Nanobody variants against leucine-responsive regulatory protein

The starting design was a nanobody (VHH) that sat against a mostly helical patch of leucine-responsive regulatory protein, using its framework as well as all three CDR loops. All structures and binding outcomes described here were computed rather than measured. Residues are numbered sequentially along each chain, not by an antibody scheme.

Target sequence: MKTVSAVELDGTDRKMLRLLQQDGRMTNADLARQVALSESACLRRLRALEAAGVVDHYAAVISERAVGLPISVFVTVTLSSQSEAVLTAFEQAVAAAPEVMECYLMTGGADYLLRLVVRDVDDLERVHAKTLTRLPGVHRVSSSVAMRSVVKRGALPV

Starting design: QWQLVESGGGLVQAGGSLRLSCTASGFTISDKNFGWYRQTAGNEREWVAFIEKDGGTVYADSVKGRFTISRDNAKNTVYLQMNSLKPEDTAVYYCATFKKRGGYRVSWGQGTPVTVSS

The binder followed the target helix that carries A85 through A96. At one end, CDR2 residues E52, V58 and F50 covered target A85, V86, T88 and A89. In the middle, target Q92 formed a hydrogen bond with binder N33 and was surrounded by F50, F98 and Y104. At the other end, binder Y37, V106 and W108 gathered around target A96. Beyond this helix, framework W47 rested on target P136, N43 hydrogen-bonded to target K130, and E44 formed a salt bridge with target R126 while lying near the like charge of target E99. Each variant was made from the best design so far, called the template, and compared with it.

Variant 1. V106I lengthened a CDR3 valine that lay against target A95 and A96. With V106I in place, the binder was predicted to underperform the template. The isoleucine could not be placed reliably, so no contacts explained the loss. Alanines let a partner come close to the helix backbone, and there may have been little room for an extra carbon.

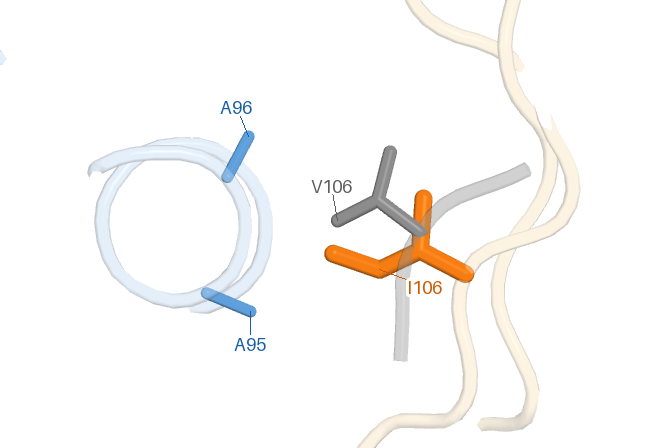
V106I beside target A95 and A96, with the old side chain in gray, the new one in orange and target residues in blue. Dashes in these pictures mark polar contacts in a single prediction; the text counts only contacts that most of the models share.

Variant 2. F50I replaced the CDR2 ring that spanned target T88, A89 and Q92. The binder with F50I was a weaker predicted hit than the template. Its position on the target was uncertain, but a short, branched side chain probably could not cover neighboring helical turns as the flat ring had.

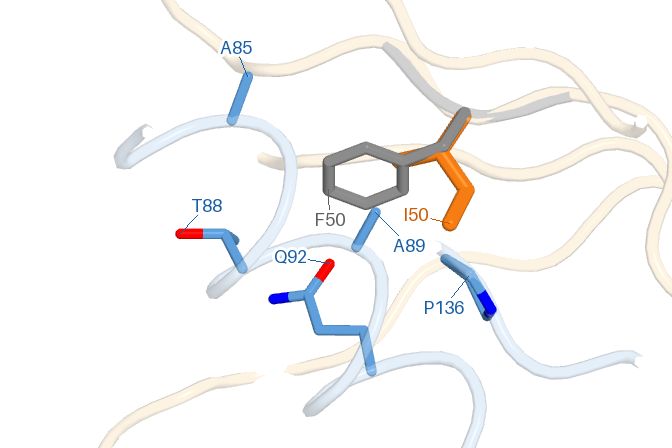
F50I with target A85, T88, A89, Q92 and P136, the variant superimposed on the earlier design's pose.

Variant 3. Y104T put a small polar residue in place of the CDR3 tyrosine that leaned on target Q92 and A95. The variant was expected to show weaker binding than the template. No dependable arrangement emerged for the threonine. The loss of aromatic bulk may have cost either coverage of the helix or support for the loop.

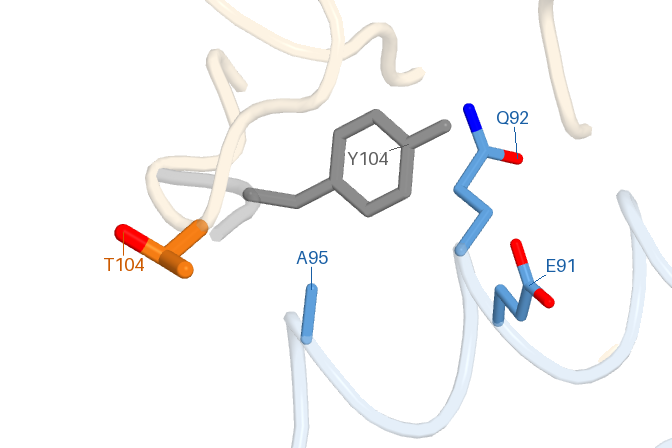
Y104T with target E91, Q92 and A95.

Variant 4. F50Y/V58A/R105T added a hydroxyl to the ring over target T88, A89 and Q92, trimmed the valine on target A85, V86 and A89, and replaced a CDR3 arginine that had no lasting contact. In silico, the combination lowered affinity for the target. The modelled complex was too uncertain to show new contacts. Thinner CDR2 packing was a plausible cause, though no single substitution could be blamed.

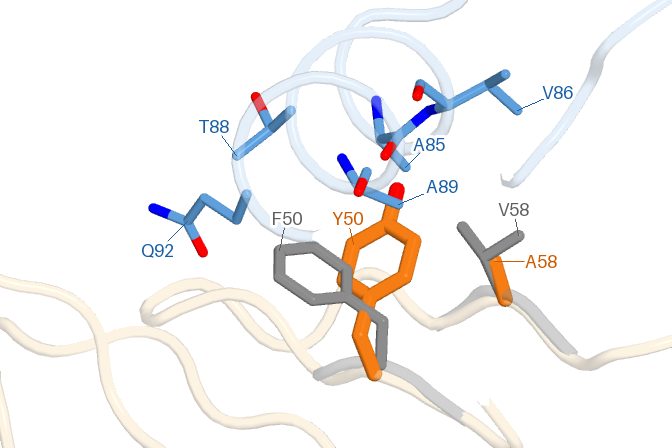
F50Y/V58A with target A85, V86, T88, A89 and Q92, the variant overlaid on the earlier design's pose.

Variant 5. F98M exchanged the CDR3 ring against target Q92 for a flexible, nonpolar chain. It left the binder's predicted hold on the target tighter, and this variant became the template. M98 still lay against Q92, binder N33 gained packing against target T88, and the backbone of the binder's own A96 gained a hydrogen bond to Q92. Methionine may have let the neighboring residues settle differently around the glutamine.

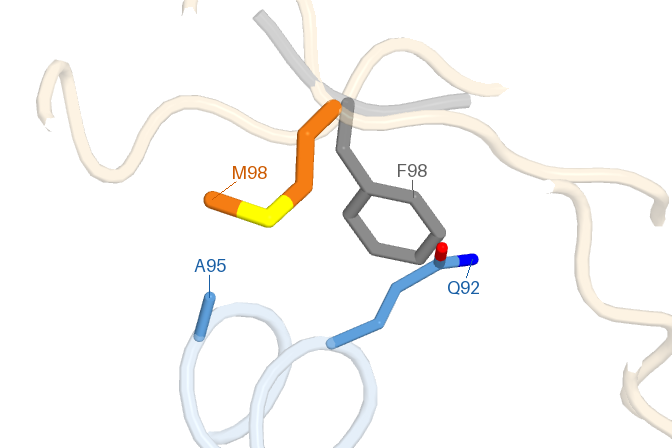
F98M with target Q92 and A95.

Variant 6. F50L/E52L/G102A placed leucines at the ring covering target T88, A89 and Q92 and at the glutamate resting on target A85. It also added a methyl group to a CDR3 glycine with no regular target partner. With these in place, the binder was predicted to fall far short of the template. The new contacts could not be established. Loss of the ring fitted the result for F50I, but the other substitutions may have contributed.

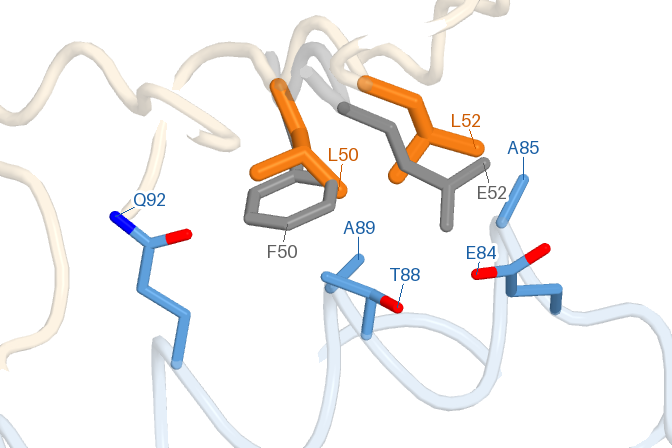
F50L/E52L with target E84, A85, T88, A89 and Q92.

Variant 7. F50S reduced the same ring over target T88, A89 and Q92 to a small hydroxyl-bearing side chain. The binder with F50S was a far weaker predicted hit than the template, and it found no convincing seat on the target. Serine offers even less nonpolar surface than isoleucine, which suggested that this stretch of helix needed a broad hydrophobic cover.

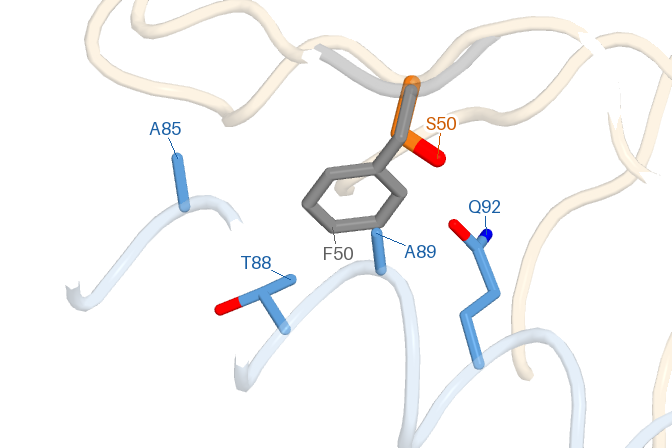
F50S with target A85, T88, A89 and Q92.

Variant 8. N33Q/R101Q/G102F lengthened the CDR1 amide that touched target T88 and changed two CDR3 residues that made no consistent contact. The variant was expected to bind more weakly than the template. Its geometry was unresolved, leaving the cause open. A longer amide might have fitted poorly beside the helix, or replacing the glycine might have restricted the loop.

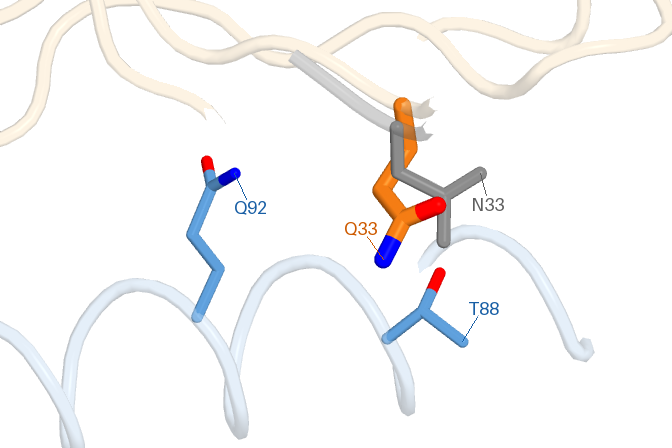
N33Q with target T88 and Q92.

Variant 9. N33V/A96Y/Y104W altered the asparagine on target T88, the binder alanine whose backbone bonded to target Q92, and the tyrosine that by now only grazed target A95. In silico, the set sharply lowered affinity relative to the template. None of the new side chains could be located with confidence. Losing a polar group near Q92 or crowding it with tyrosine could have been responsible, but this variant alone did not separate the effects.

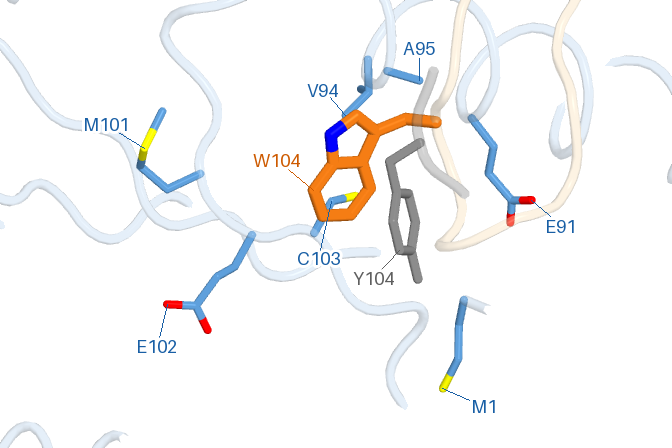
Y104W with target M1, E91, V94, A95 and M101 to C103, the variant superimposed on the earlier design's pose.

Variant 10. Y104W alone enlarged the aromatic residue that brushed target A95. It left the modelled hold tighter than the template's and was carried forward with F98M. The tryptophan had no persistent target contact, so direct packing did not explain the gain. Target Q92 now bonded to the backbones of binder N33 and G35 instead of binder A96, and N33 no longer lay against target T88. The larger ring may have acted indirectly by shifting how the binder sat. The result also pointed to N33V, A96Y or their combination with W104 as the trouble in variant 9.

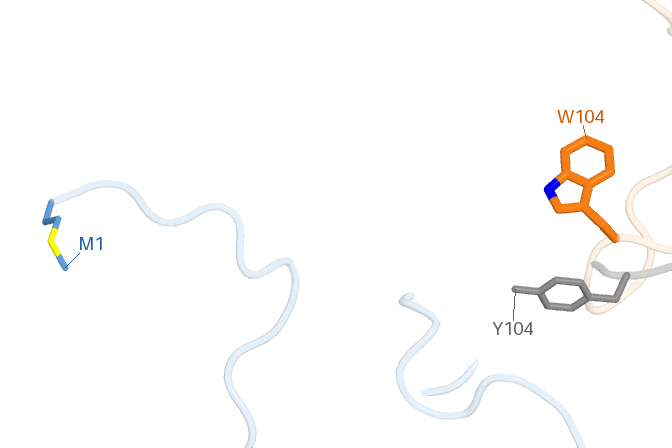
Y104W with target M1.

Variant 11. M98H put a polar ring in place of the methionine lying against target Q92 and A95. With M98H in place, the binder was predicted to underperform the template by a wide margin. No trustworthy contacts were obtained. Since both phenylalanine and methionine had been accommodated here, histidine's polarity seemed a likelier problem than its ring shape.

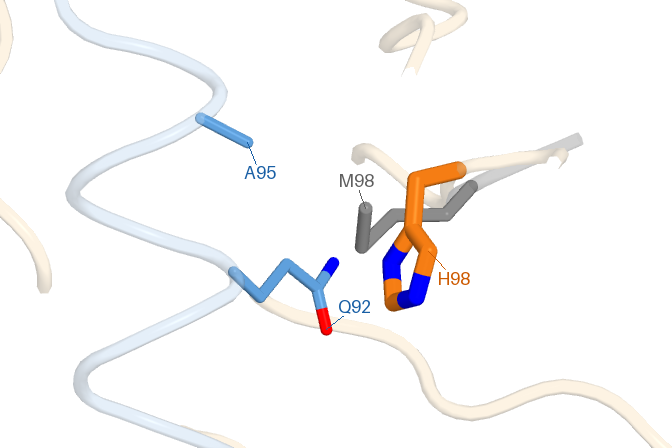
M98H with target Q92 and A95.

Variant 12. E52S shortened and neutralized the CDR2 glutamate, which rested on target A85 but also lay near the negative charge of target E84. The binder with E52S was a stronger predicted hit and became the template. Serine made no sustained contact with the target. Relief of charge repulsion had probably outweighed the lost packing.

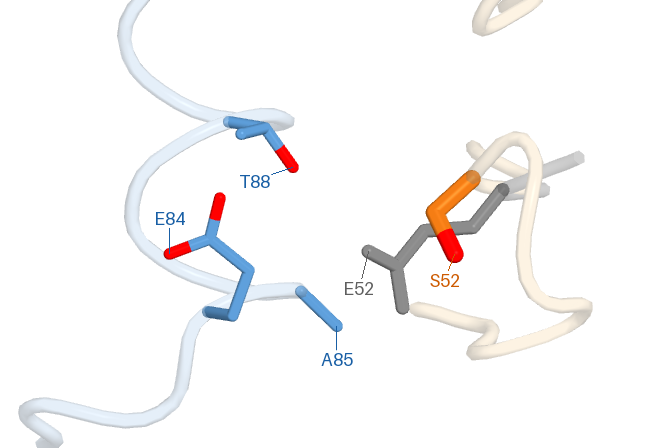
E52S with target E84, A85 and T88.

Variant 13. F34L/A96Y/G102Y changed three binder residues with only marginal contacts: F34 and A96 with target Q92, and G102 with target D56 and H57. The variant was expected to show far weaker binding than the template. None of the new residues engaged the target steadily. The backbone bond from binder G35 to Q92 disappeared, as did the packing of V106 against target A95, and binder E44 moved away from target E99. This suggested a disturbed seating on the helix. A96Y had now appeared in two large losses, though never on its own.

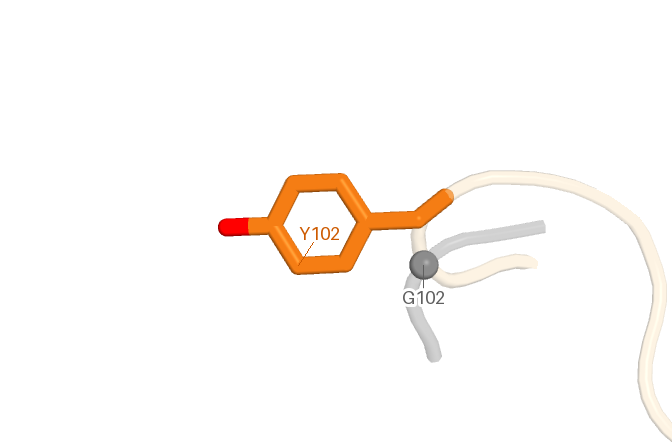
G102Y, with the old binder overlaid on the new pose and no target residue near enough to be drawn.

Variant 14. S52D returned a negative charge to the position where serine had stood clear of the target. In silico, it left affinity about unchanged, and the template kept S52. Aspartate only skimmed target A85. Charge alone therefore seemed not to be the drawback of glutamate, whose longer reach may have carried that charge closer to target E84.

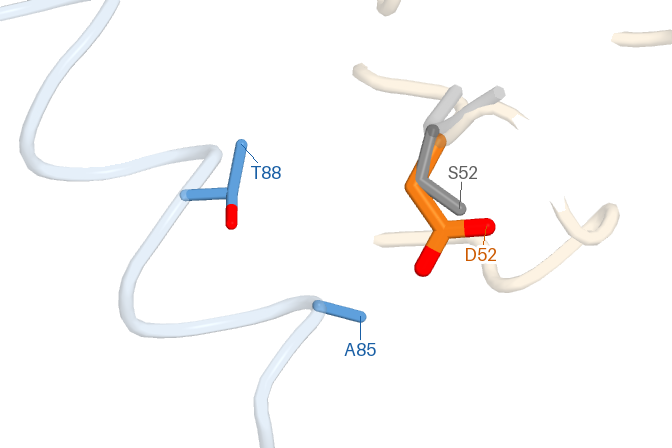
S52D with target A85 and T88.

Variant 15. N33D swapped amide for carboxylate at the CDR1 residue whose backbone bonded to target Q92. It left the predicted hold much as it was, and the template was retained. D33 kept the backbone bond and lay against target T88, while binder Y37 gained hydrogen bonds to Q92 and the backbone of target A93. The added contacts brought no clear benefit, perhaps because partly burying a charge offset them.

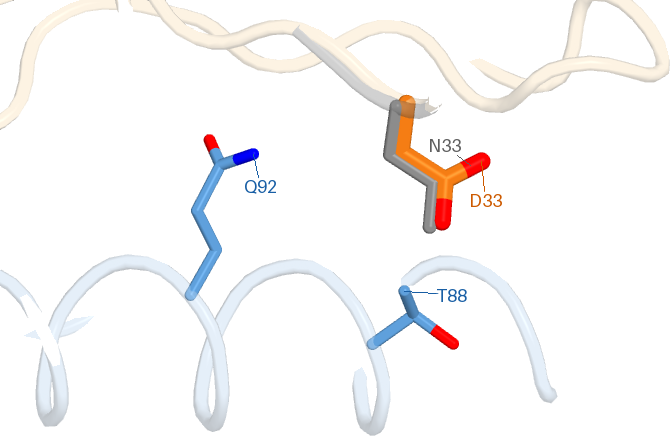
N33D with target T88 and Q92.

Variant 16. K100R exchanged one positive side chain for another at a CDR3 position without a stable target contact. With K100R in place, the binder was predicted to roughly match the template, which kept its lysine. Arginine found no lasting partner either, as would be expected of a position contributing little to the interface.

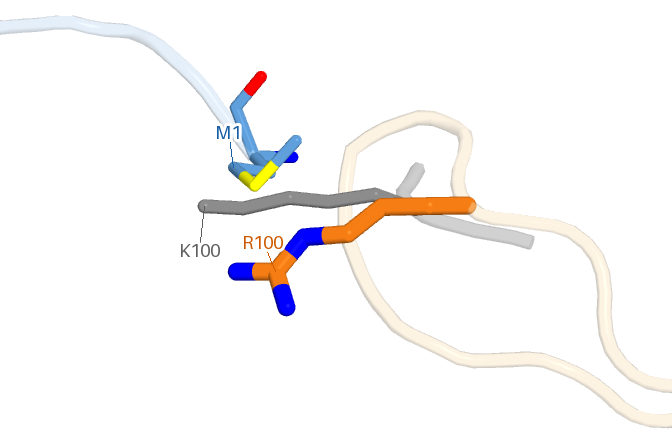
K100R with target M1.

Variant 17. N33D/G56A/M98F changed the asparagine whose backbone bonded to target Q92, a CDR2 glycine in glancing contact with target A85, and the methionine against target Q92 and A95. The variant was expected to bind more strongly than the template and replaced it. D33 hydrogen-bonded to Q92, both D33 and F98 packed against that glutamine, and A56 still only brushed A85. Elsewhere, binder E46 gained a salt bridge to target R134, W47 reached target A93, and W104 hydrogen-bonded to target E91. The bonds from binder G35 to Q92 and from N43 to target K130 were lost, along with the contact of F50 with Q92. N33D alone had been neutral and methionine had earlier beaten phenylalanine, so the gain may have depended on the combination or the changed template. A contribution from G56A could not be excluded.

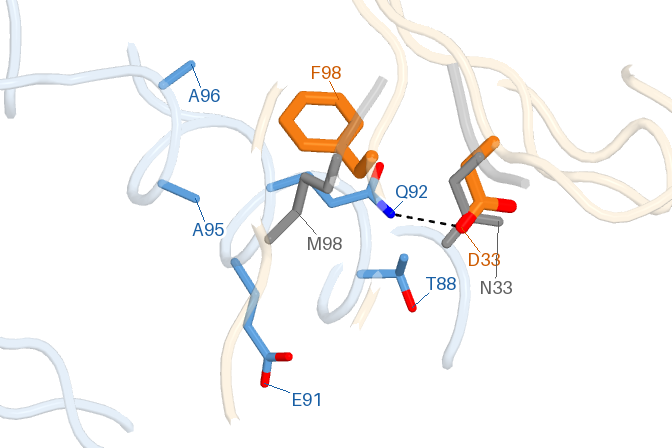
N33D/M98F with target T88, E91, Q92, A95 and A96.

The best design was variant 17, which differed from the start by N33D/E52S/G56A/Y104W, position 98 having returned to phenylalanine. It was predicted to bind far better than the starting design, and its modelled interface carried moderate confidence.

Final design: QWQLVESGGGLVQAGGSLRLSCTASGFTISDKDFGWYRQTAGNEREWVAFISKDGATVYADSVKGRFTISRDNAKNTVYLQMNSLKPEDTAVYYCATFKKRGGWRVSWGQGTPVTVSS

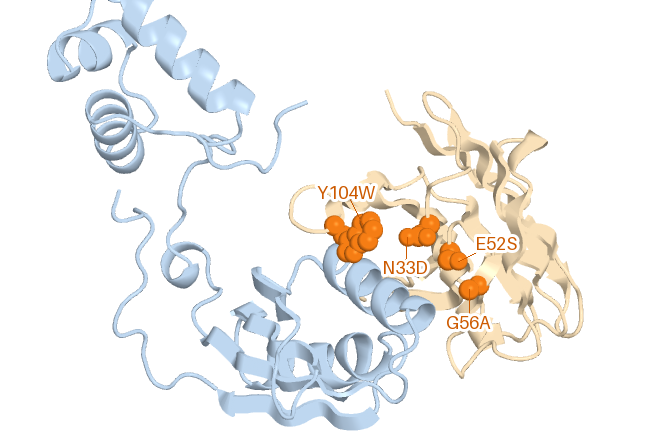
The whole final complex, with the target in pale blue, the binder in pale orange and side chains that differ from the start as orange spheres.

Overall, the predictions favored a binder that laid nonpolar side chains along the target's alanine-rich helix and gave target Q92 a hydrogen-bonding partner. Binder F50 and V58 covered the end around target A85 and A89, with the phenylalanine ring the best-supported requirement. Y37, V106 and W108 enclosed target A96, and W47 bridged target A93 and P136. Beside Q92, the favored residues were asparagine or aspartate at binder position 33 and nonpolar methionine or phenylalanine at 98. A large aromatic suited position 104, with tryptophan the best of those tried. At the edges, a short side chain was favored at 52, and framework E44 and E46 paired with target R126 and R134, although those salt bridges were never tested by substitution.

The predictions disfavored smaller, nonaromatic residues at binder position 50, a long acidic side chain at 52, histidine at 98, threonine at 104 and isoleucine at 106. Tyrosine at binder position 96 and replacements for G102 appeared only in combinations with weaker predicted binding, so the case for avoiding them was less certain.